# Fitting a nanobody to an alanine-rich face of a BetR domain protein

Alanine gives a binder little to hold. Our site, on a BetR domain-containing protein from Actinomycetes, is a largely helical surface of alanines and leucines, with a histidine and a few charged residues among them. A nanobody has to cover that low, greasy relief while finding partners for any polar groups it buries.

Target sequence: MSLDDRVRSAVAALLHATGETQTELAAALGVSQAQVSRRQSGTAVWSLADCDAVAAHYGIDVLDLVAGPTRASEALPPGRRRTTSRSAVVQEGGAR

Starting nanobody: EVQLVESGGGLVQAGGSLRLSCVASGIGPLSDVLAWYRQPPGNERDWVATIKDDGTYYADSVKGRFTVSRDNAKNTLYLQMNSLEPEDTATYYCWDIKARIWGQGTLVTVSS

Co-folded model of the target and the binder:
Amino acid sequence: MSLDDRVRSAVAALLHATGETQTELAAALGVSQAQVSRRQSGTAVWSLADCDAVAAHYGIDVLDLVAGPTRASEALPPGRRRTTSRSAVVQEGGAR
Amino acid sequence: EVQLVESGGGLVQAGGSLRLSCVASGIGPLSDVLAWYRQPPGNERDWVATIKDDGTYYADSVKGRFTVSRDNAKNTLYLQMNSLEPEDTATYYCWDIKARIWGQGTLVTVSS
Repeated sequence: MSLDDRVRSAVAALLHATGETQTELAAALGVSQAQVSRRQSGTAVWSLADCDAVAAHYGIDVLDLVAGPTRASEALPPGRRRTTSRSAVVQEGGAR
Repeated sequence: EVQLVESGGGLVQAGGSLRLSCVASGIGPLSDVLAWYRQPPGNERDWVATIKDDGTYYADSVKGRFTVSRDNAKNTLYLQMNSLEPEDTATYYCWDIKARIWGQGTLVTVSS
């Protein structure tokens, strides 16, 4: 698995674990949602400077980000994770 | 070598206003992409606002109440916080995205 693939997958995992959208991440980084979408689709790359910004945004070490989705998810602070207990188990919730 | 220093924090009543500043020391200007983050007591640091050139972006929780701006001549980033709520209580940090440096933070306490 290439470094680009690891970073791309790590970002996807962090978006999932936090419940953030690509639009929200883009706003935080000061880039367009289209730029984030192209990076996530593989049409563009996450630069090294981008990796630092993403890692800072999620409060993780950049080395854990570039290691891939498992390390990045394990490094994510508990308070940044989306709350799953009530939304996941509540019958009205979308996620089951 | 380059340091960011926040100031302007303090104790304010709900409904009040504060203006935070973040000044870069050392040679060279602040980068073109700057952000404010905050860390509530006992919680994780969370995004507040980002400024890139003239574009500004805000977390939903602060939209309409907070305004981020910059003064390049003074090498300073600002956060104007209006209609403050107790939930805005946090240590506020400036973040230079391209230089990859954080400030030391300034505490804002909003009393009810």

All structures here are computed, and effects on binding are judged by a model's assessment of the interface, without measurement. Numbering runs sequentially along each chain, with no antibody scheme.

At the start, the nanobody's framework lies against the target's A27, A28, A56, H57 and the loop-to-helix stretch from P77 to R80. CDR2 meets the target's A27 and A28, while CDR3 reaches its L29 and D52. Every change is in the nanobody, and each mutant is compared with the template, the leading design at that point.

## V33L

In CDR1, V33 only grazes the target's L29 and G30. What does one more carbon do?

It is predicted to improve binding, and the mutant becomes the template. Leucine grazes the same pair, while the nanobody's I97 loosens against L29, so the contacts do not explain the gain.

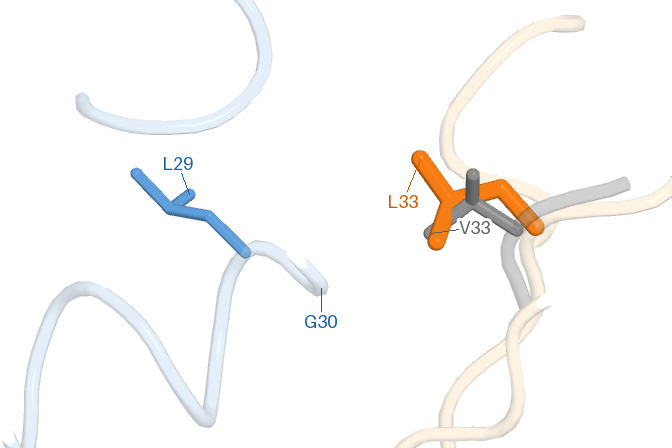
V33L beside the target's L29 and G30, with the old side chain gray, the new one orange and target residues blue. Each close-up shows one of several predicted models, with close polar atoms joined by dashes; the discussion ignores those that don't recur across predictions.

## T50Y + K52H + Y57M

In CDR2, T50 rests on the target's A28 and hydrogen-bonds to its backbone, K52 brushes G30, and Y57 covers A27. Can all three be replaced?

The mutant is predicted to impair binding severely, and the model cannot place it reliably. Tyrosine may be too long to make threonine's backbone bond, though any of the changes could contribute.

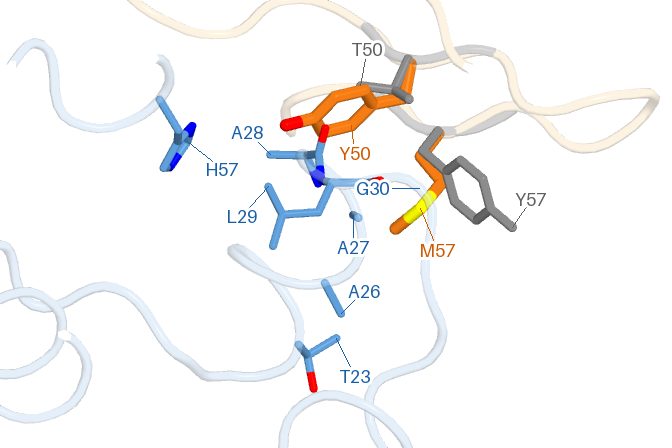
Y57M and T50Y overlaid on the template's pose, near the target's A27, A28 and G30.

## L33Q + I97G + R100L

L33 and I97 both skim the target's L29, and R100 forms a salt bridge with its D52. How does this trio fare?

It is expected to hurt badly, leaving the binding mode uncertain. Leucine cannot pair with an acid, and the other changes take away nonpolar surface, so several causes are plausible.

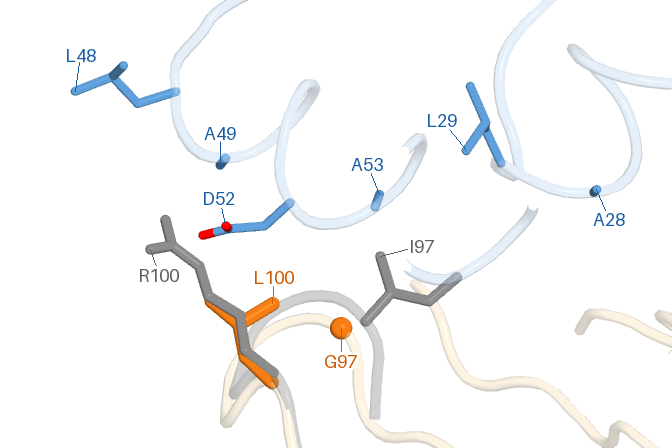
R100L and I97G on the template's pose, around the target's L29, A53 and D52.

## K52D + Y57W + I97M

K52 lightly meets the target's G30, Y57 lies on A27, and I97 skims A28, L29 and A53. What follows from a charge reversal, a bigger ring and a more flexible chain?

Together they are predicted to impair binding greatly. No dependable complex emerges to show which is responsible.

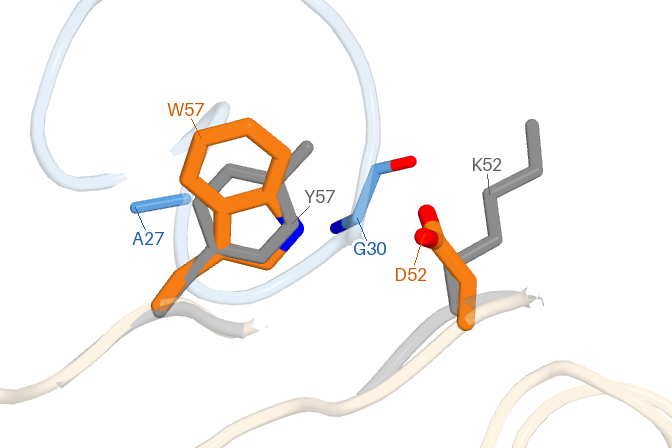
Y57W and K52D superimposed on the template's pose, by the target's A27 and G30.

## T50S + I97Y + R100K

Serine keeps the hydroxyl that T50 offers the target's A28, and lysine keeps the charge that R100 offers D52. How do they do with tyrosine replacing the loosely seated I97?

The combination is expected to hurt a great deal. The hydrogen bond and salt bridge both survive, and Y97 sits on the target's A53, but the pose shifts, pressing the nanobody's L33 and K52 against L29 and G30. Those polar links alone evidently do not ensure a good fit.

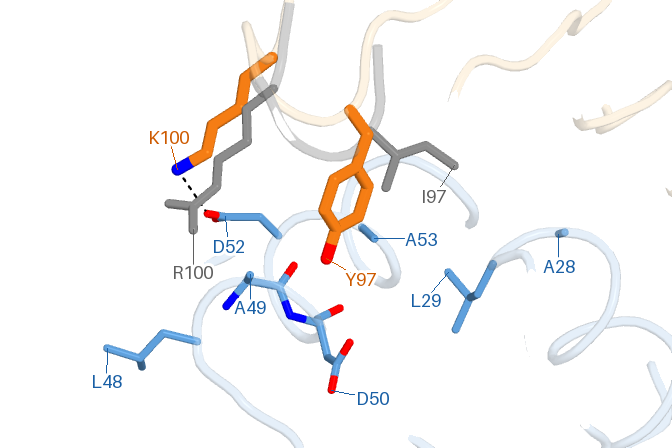
I97Y and R100K near the target's A49, D52 and A53.

## I97F + K98Y + A99R

In CDR3, I97 makes only glancing contact with the target's A28, L29 and A53, while K98 and A99 have no lasting partner. What happens when this stretch is rewritten?

The mutant is predicted to improve binding and takes over as the template. F97 settles on the target's A53, whereas Y98 and R99 stay unengaged. A nonpolar ring over a methyl group is a plausible benefit, but its neighbours could also help by shaping the loop.

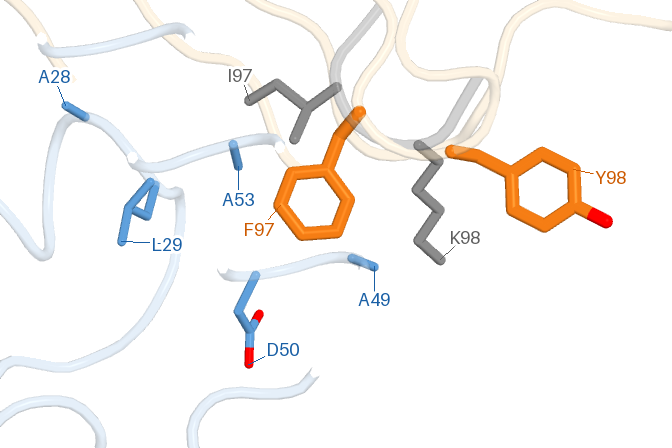
I97F and K98Y beside the target's A49, D50 and A53.

## F97H

F97 now rests on the target's A53. Will a smaller, polar ring serve?

This single change is expected to hurt substantially. H97 touches both A49 and A53, and the nanobody's K52 closes on G30, so the loss comes despite added contact. Burying polar nitrogens against alanines is the likely cost.

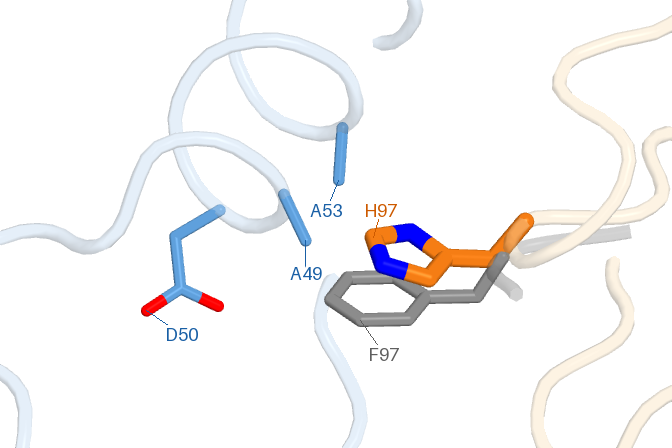
F97H with the target's A49, D50 and A53.

## L33I + T50L + Y57F

L33 skims the target's L29, T50 bonds to A28, and Y57 spans A27 and G30 in this template. Does a greasier set suit them?

It is predicted to impair binding sharply, with no trustworthy placement. Two hydroxyls disappear, and the one on T50, which has a backbone partner, is the more obvious suspect.

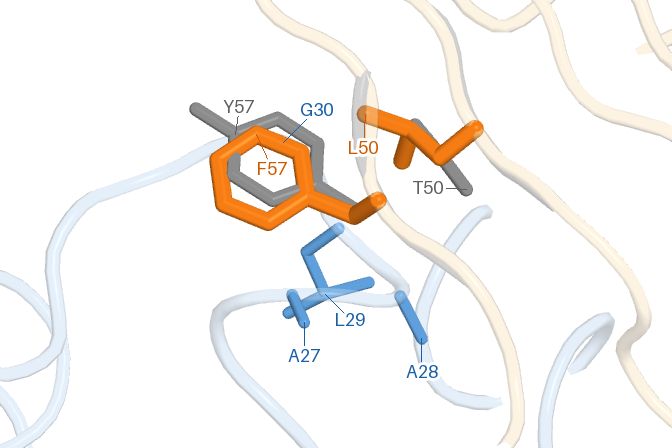
T50L and Y57F laid onto the template's pose, near the target's A27, A28 and G30.

## K52R + Y57L + R100Q

K52 and Y57 border the target's G30, while R100 lies against A49 and pairs with D52. How does the interface take these replacements?

They are expected to hurt heavily, and the pose is unresolved. Neutral glutamine cannot form the salt bridge, though losing the ring at 57 may matter too.

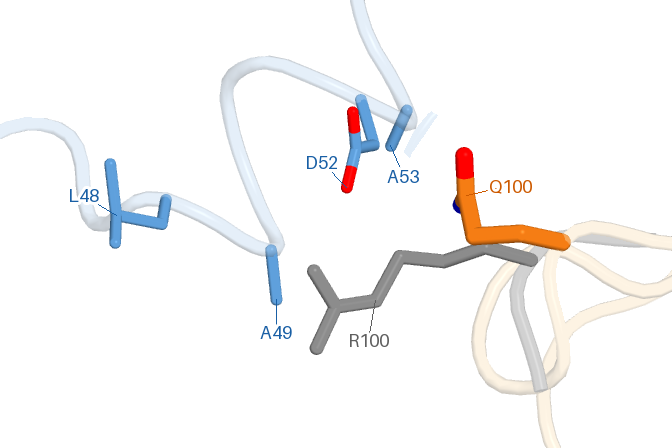
R100Q near the target's A49, D52 and A53.

## T50V + Y57G + R100S

T50, Y57 and R100 hold the target's A28, A27 and D52, respectively. Is valine's similar shape enough, alongside two much smaller residues?

A large predicted impairment of binding follows, without a convincing pose. The mutant gives up a hydroxyl, a ring and a charge at once, so the cost cannot be divided among them.

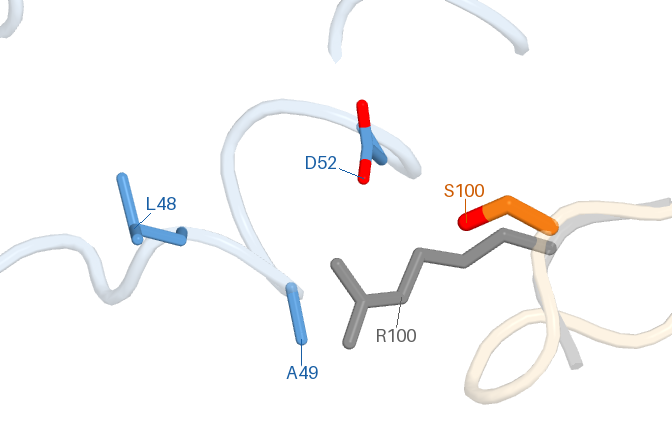
R100S on the template's pose, beside the target's L48, A49 and D52.

## F97P

What if proline replaces the ring that F97 lays on the target's A53?

That is expected to hurt considerably. P97 keeps no regular contact, the nanobody's T50 eases off A28, and its R100 leaves A49. Proline's short reach and constrained backbone probably disturb the seating of CDR3.

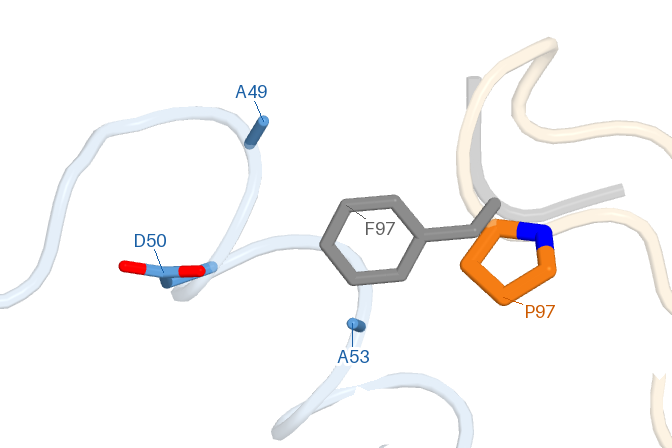
F97P next to the target's A49, D50 and A53.

## L33W + W95G + F97L

L33 grazes the target's L29 and G30, W95 covers A56, and F97 covers A53. What comes of moving bulk from CDR3 to CDR1?

The rearrangement is predicted to improve binding, giving a new template. W33 lies across the target's L29, A49 and A53 and hydrogen-bonds to the L29 backbone. G95 loses contact and L97 just brushes A53, while the nanobody's K52 gains G30 and its Y98 gains A49.

Tryptophan seems well suited here, offering a broad face to the nonpolar side chains and an NH to the backbone. The smaller CDR3 residues may make room for it.

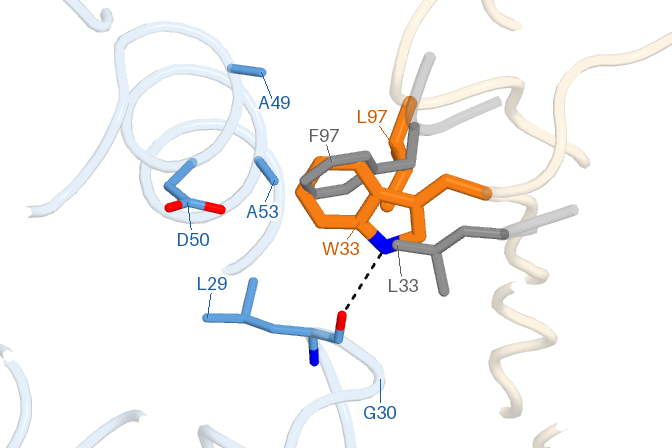
L33W and F97L among the target's L29, A49 and A53.

## L97I + Y98F + R100Y

L97 brushes the target's A53, Y98 rests on A49, and R100 pairs with D52. Can two mild swaps and an aromatic at 100 stand in?

They are expected to hurt severely, and the model finds no secure arrangement. The missing positive charge is again a candidate, though it is not tested alone.

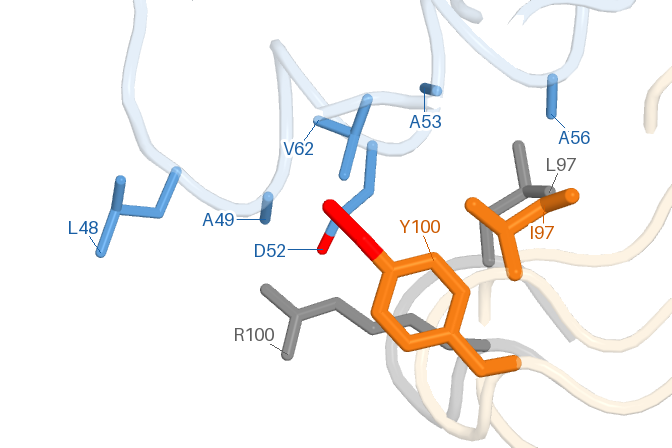
R100Y and L97I near the target's A49, D52 and A53.

## G95W

G95 has no persistent contact with the target. What does restoring tryptophan do?

It is predicted to impair binding, even though W95 regains the target's A56 and the nanobody's L97 presses on D52 and A53. Glycine therefore earns its place in this template, perhaps because tryptophans at both 33 and 95 crowd the interface.

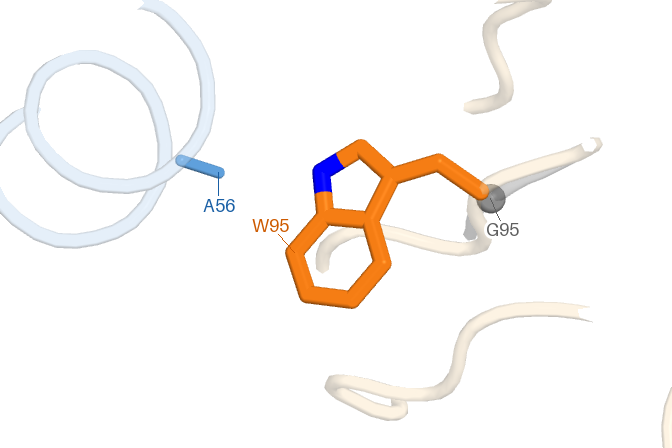
G95W beside the target's A56.

## W33V + G95W + R99A

W33 spans the target's L29, A49 and A53, while G95 and R99 have no regular partners. How do the starting residues compare?

Bringing them back is expected to hurt greatly. W95 and L97 meet the target's A56 and A53, but V33 merely skims L29 and Y98 leaves A49. The loss exceeds that from G95W alone, which points to W33, although R99 may contribute.

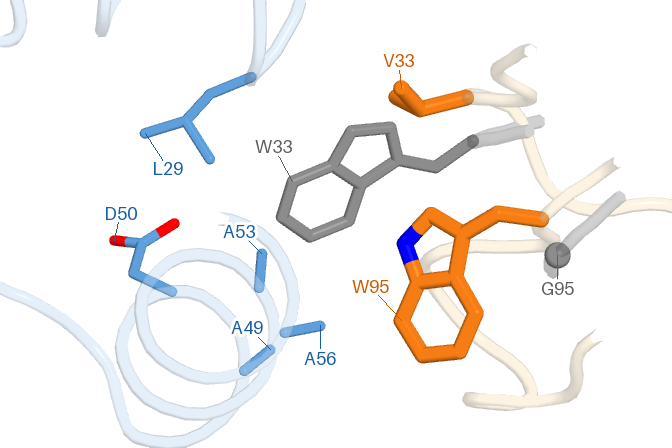
W33V and G95W with the target's L29, A49, A53 and A56.

## K52F + Y57W + L97I

K52 and Y57 both meet the target's G30, Y57 also covers A27, and L97 skims A53. Do larger rings and a differently branched chain fit?

This set is predicted to impair binding drastically, leaving its position in doubt. Crowding near the target's G30 is possible but unconfirmed.

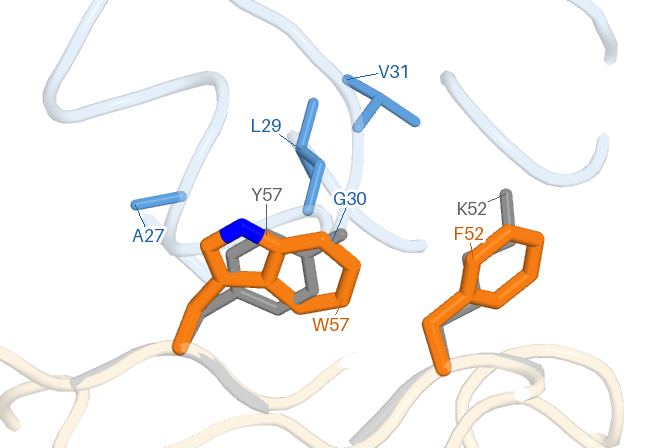
Y57W and K52F overlaid on the template's pose, near the target's A27 and G30.

## T50N

T50 still hydrogen-bonds to the backbone of the target's A28. Can an amide do the same job?

Even alone, the change is expected to hurt badly, and no reliable pose remains. Asparagine can donate a hydrogen bond but reaches farther, so this spot probably needs the geometry of a short hydroxyl side chain.

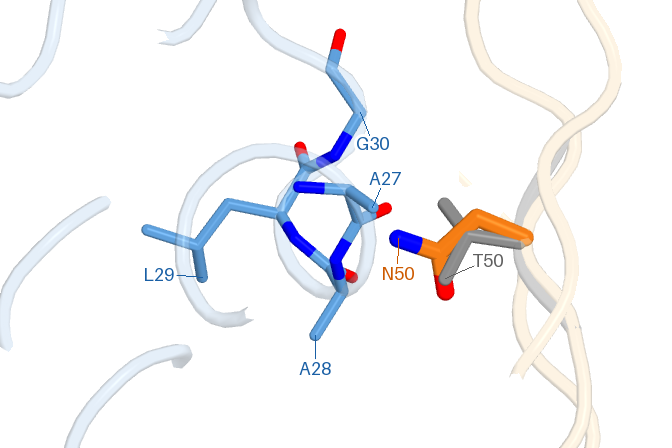
T50N laid onto the template's pose, by the target's A28 and L29.

## T50N + Y57R + Y98F

T50 bonds to the target's A28, Y57 covers A27 and G30, and Y98 meets A49. Does asparagine behave differently with these two companions?

The mutant is again predicted to impair binding severely and cannot be placed with confidence. T50N could account for that by itself, so little is learned about the other two changes.

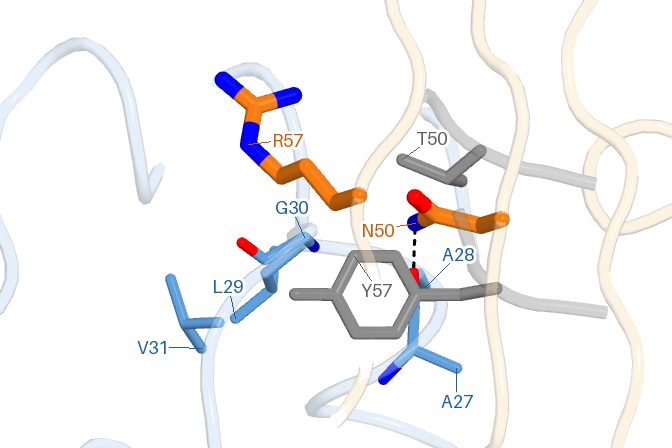
T50N and Y57R near the target's A27, A28 and G30.

## What this target wants

The best design is the template reached with L33W + W95G + F97L. Relative to the start it carries V33W + W95G + I97L + K98Y + A99R, has a confidently modelled interface, and is predicted to improve binding greatly.

Final nanobody: EVQLVESGGGLVQAGGSLRLSCVASGIGPLSDWLAWYRQPPGNERDWVATIKDDGTYYADSVKGRFTVSRDNAKNTLYLQMNSLEPEDTATYYCGDLYRRIWGQGTLVTVSS

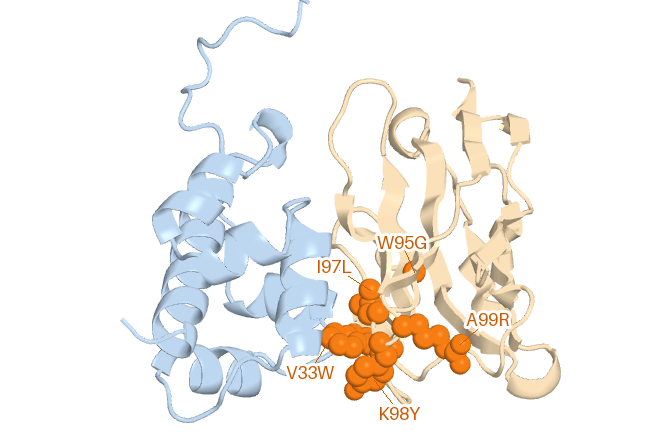
The whole final complex, with the target pale blue, the nanobody pale orange and side chains that differ from the start as orange spheres.

The predictions favor tryptophan at nanobody position 33, covering the target's L29, A49 and A53 and bonding to its backbone, paired with glycine at 95. They favor threonine at 50 for the bond to the target's A28, and a nonpolar residue at 97: phenylalanine alongside L33, or leucine alongside W33.

The nanobody's R100 supplies a charge for the target's D52, and its K52, Y57 and Y98 cover G30, A27 and A49. These look worth keeping, though none is changed alone. In the untested framework, Y37 hydrogen-bonds to the target's H57, W47 covers A27, A28 and H57, and E44 meets P77, G79 and R80. The nanobody's D60 remains near the like-charged target E24.

The predictions argue against asparagine at 50, histidine or proline at 97, and tryptophan at 95 once W33 is present. On this flat surface they favor well-placed nonpolar bulk and precise polar pairing over simply adding contact.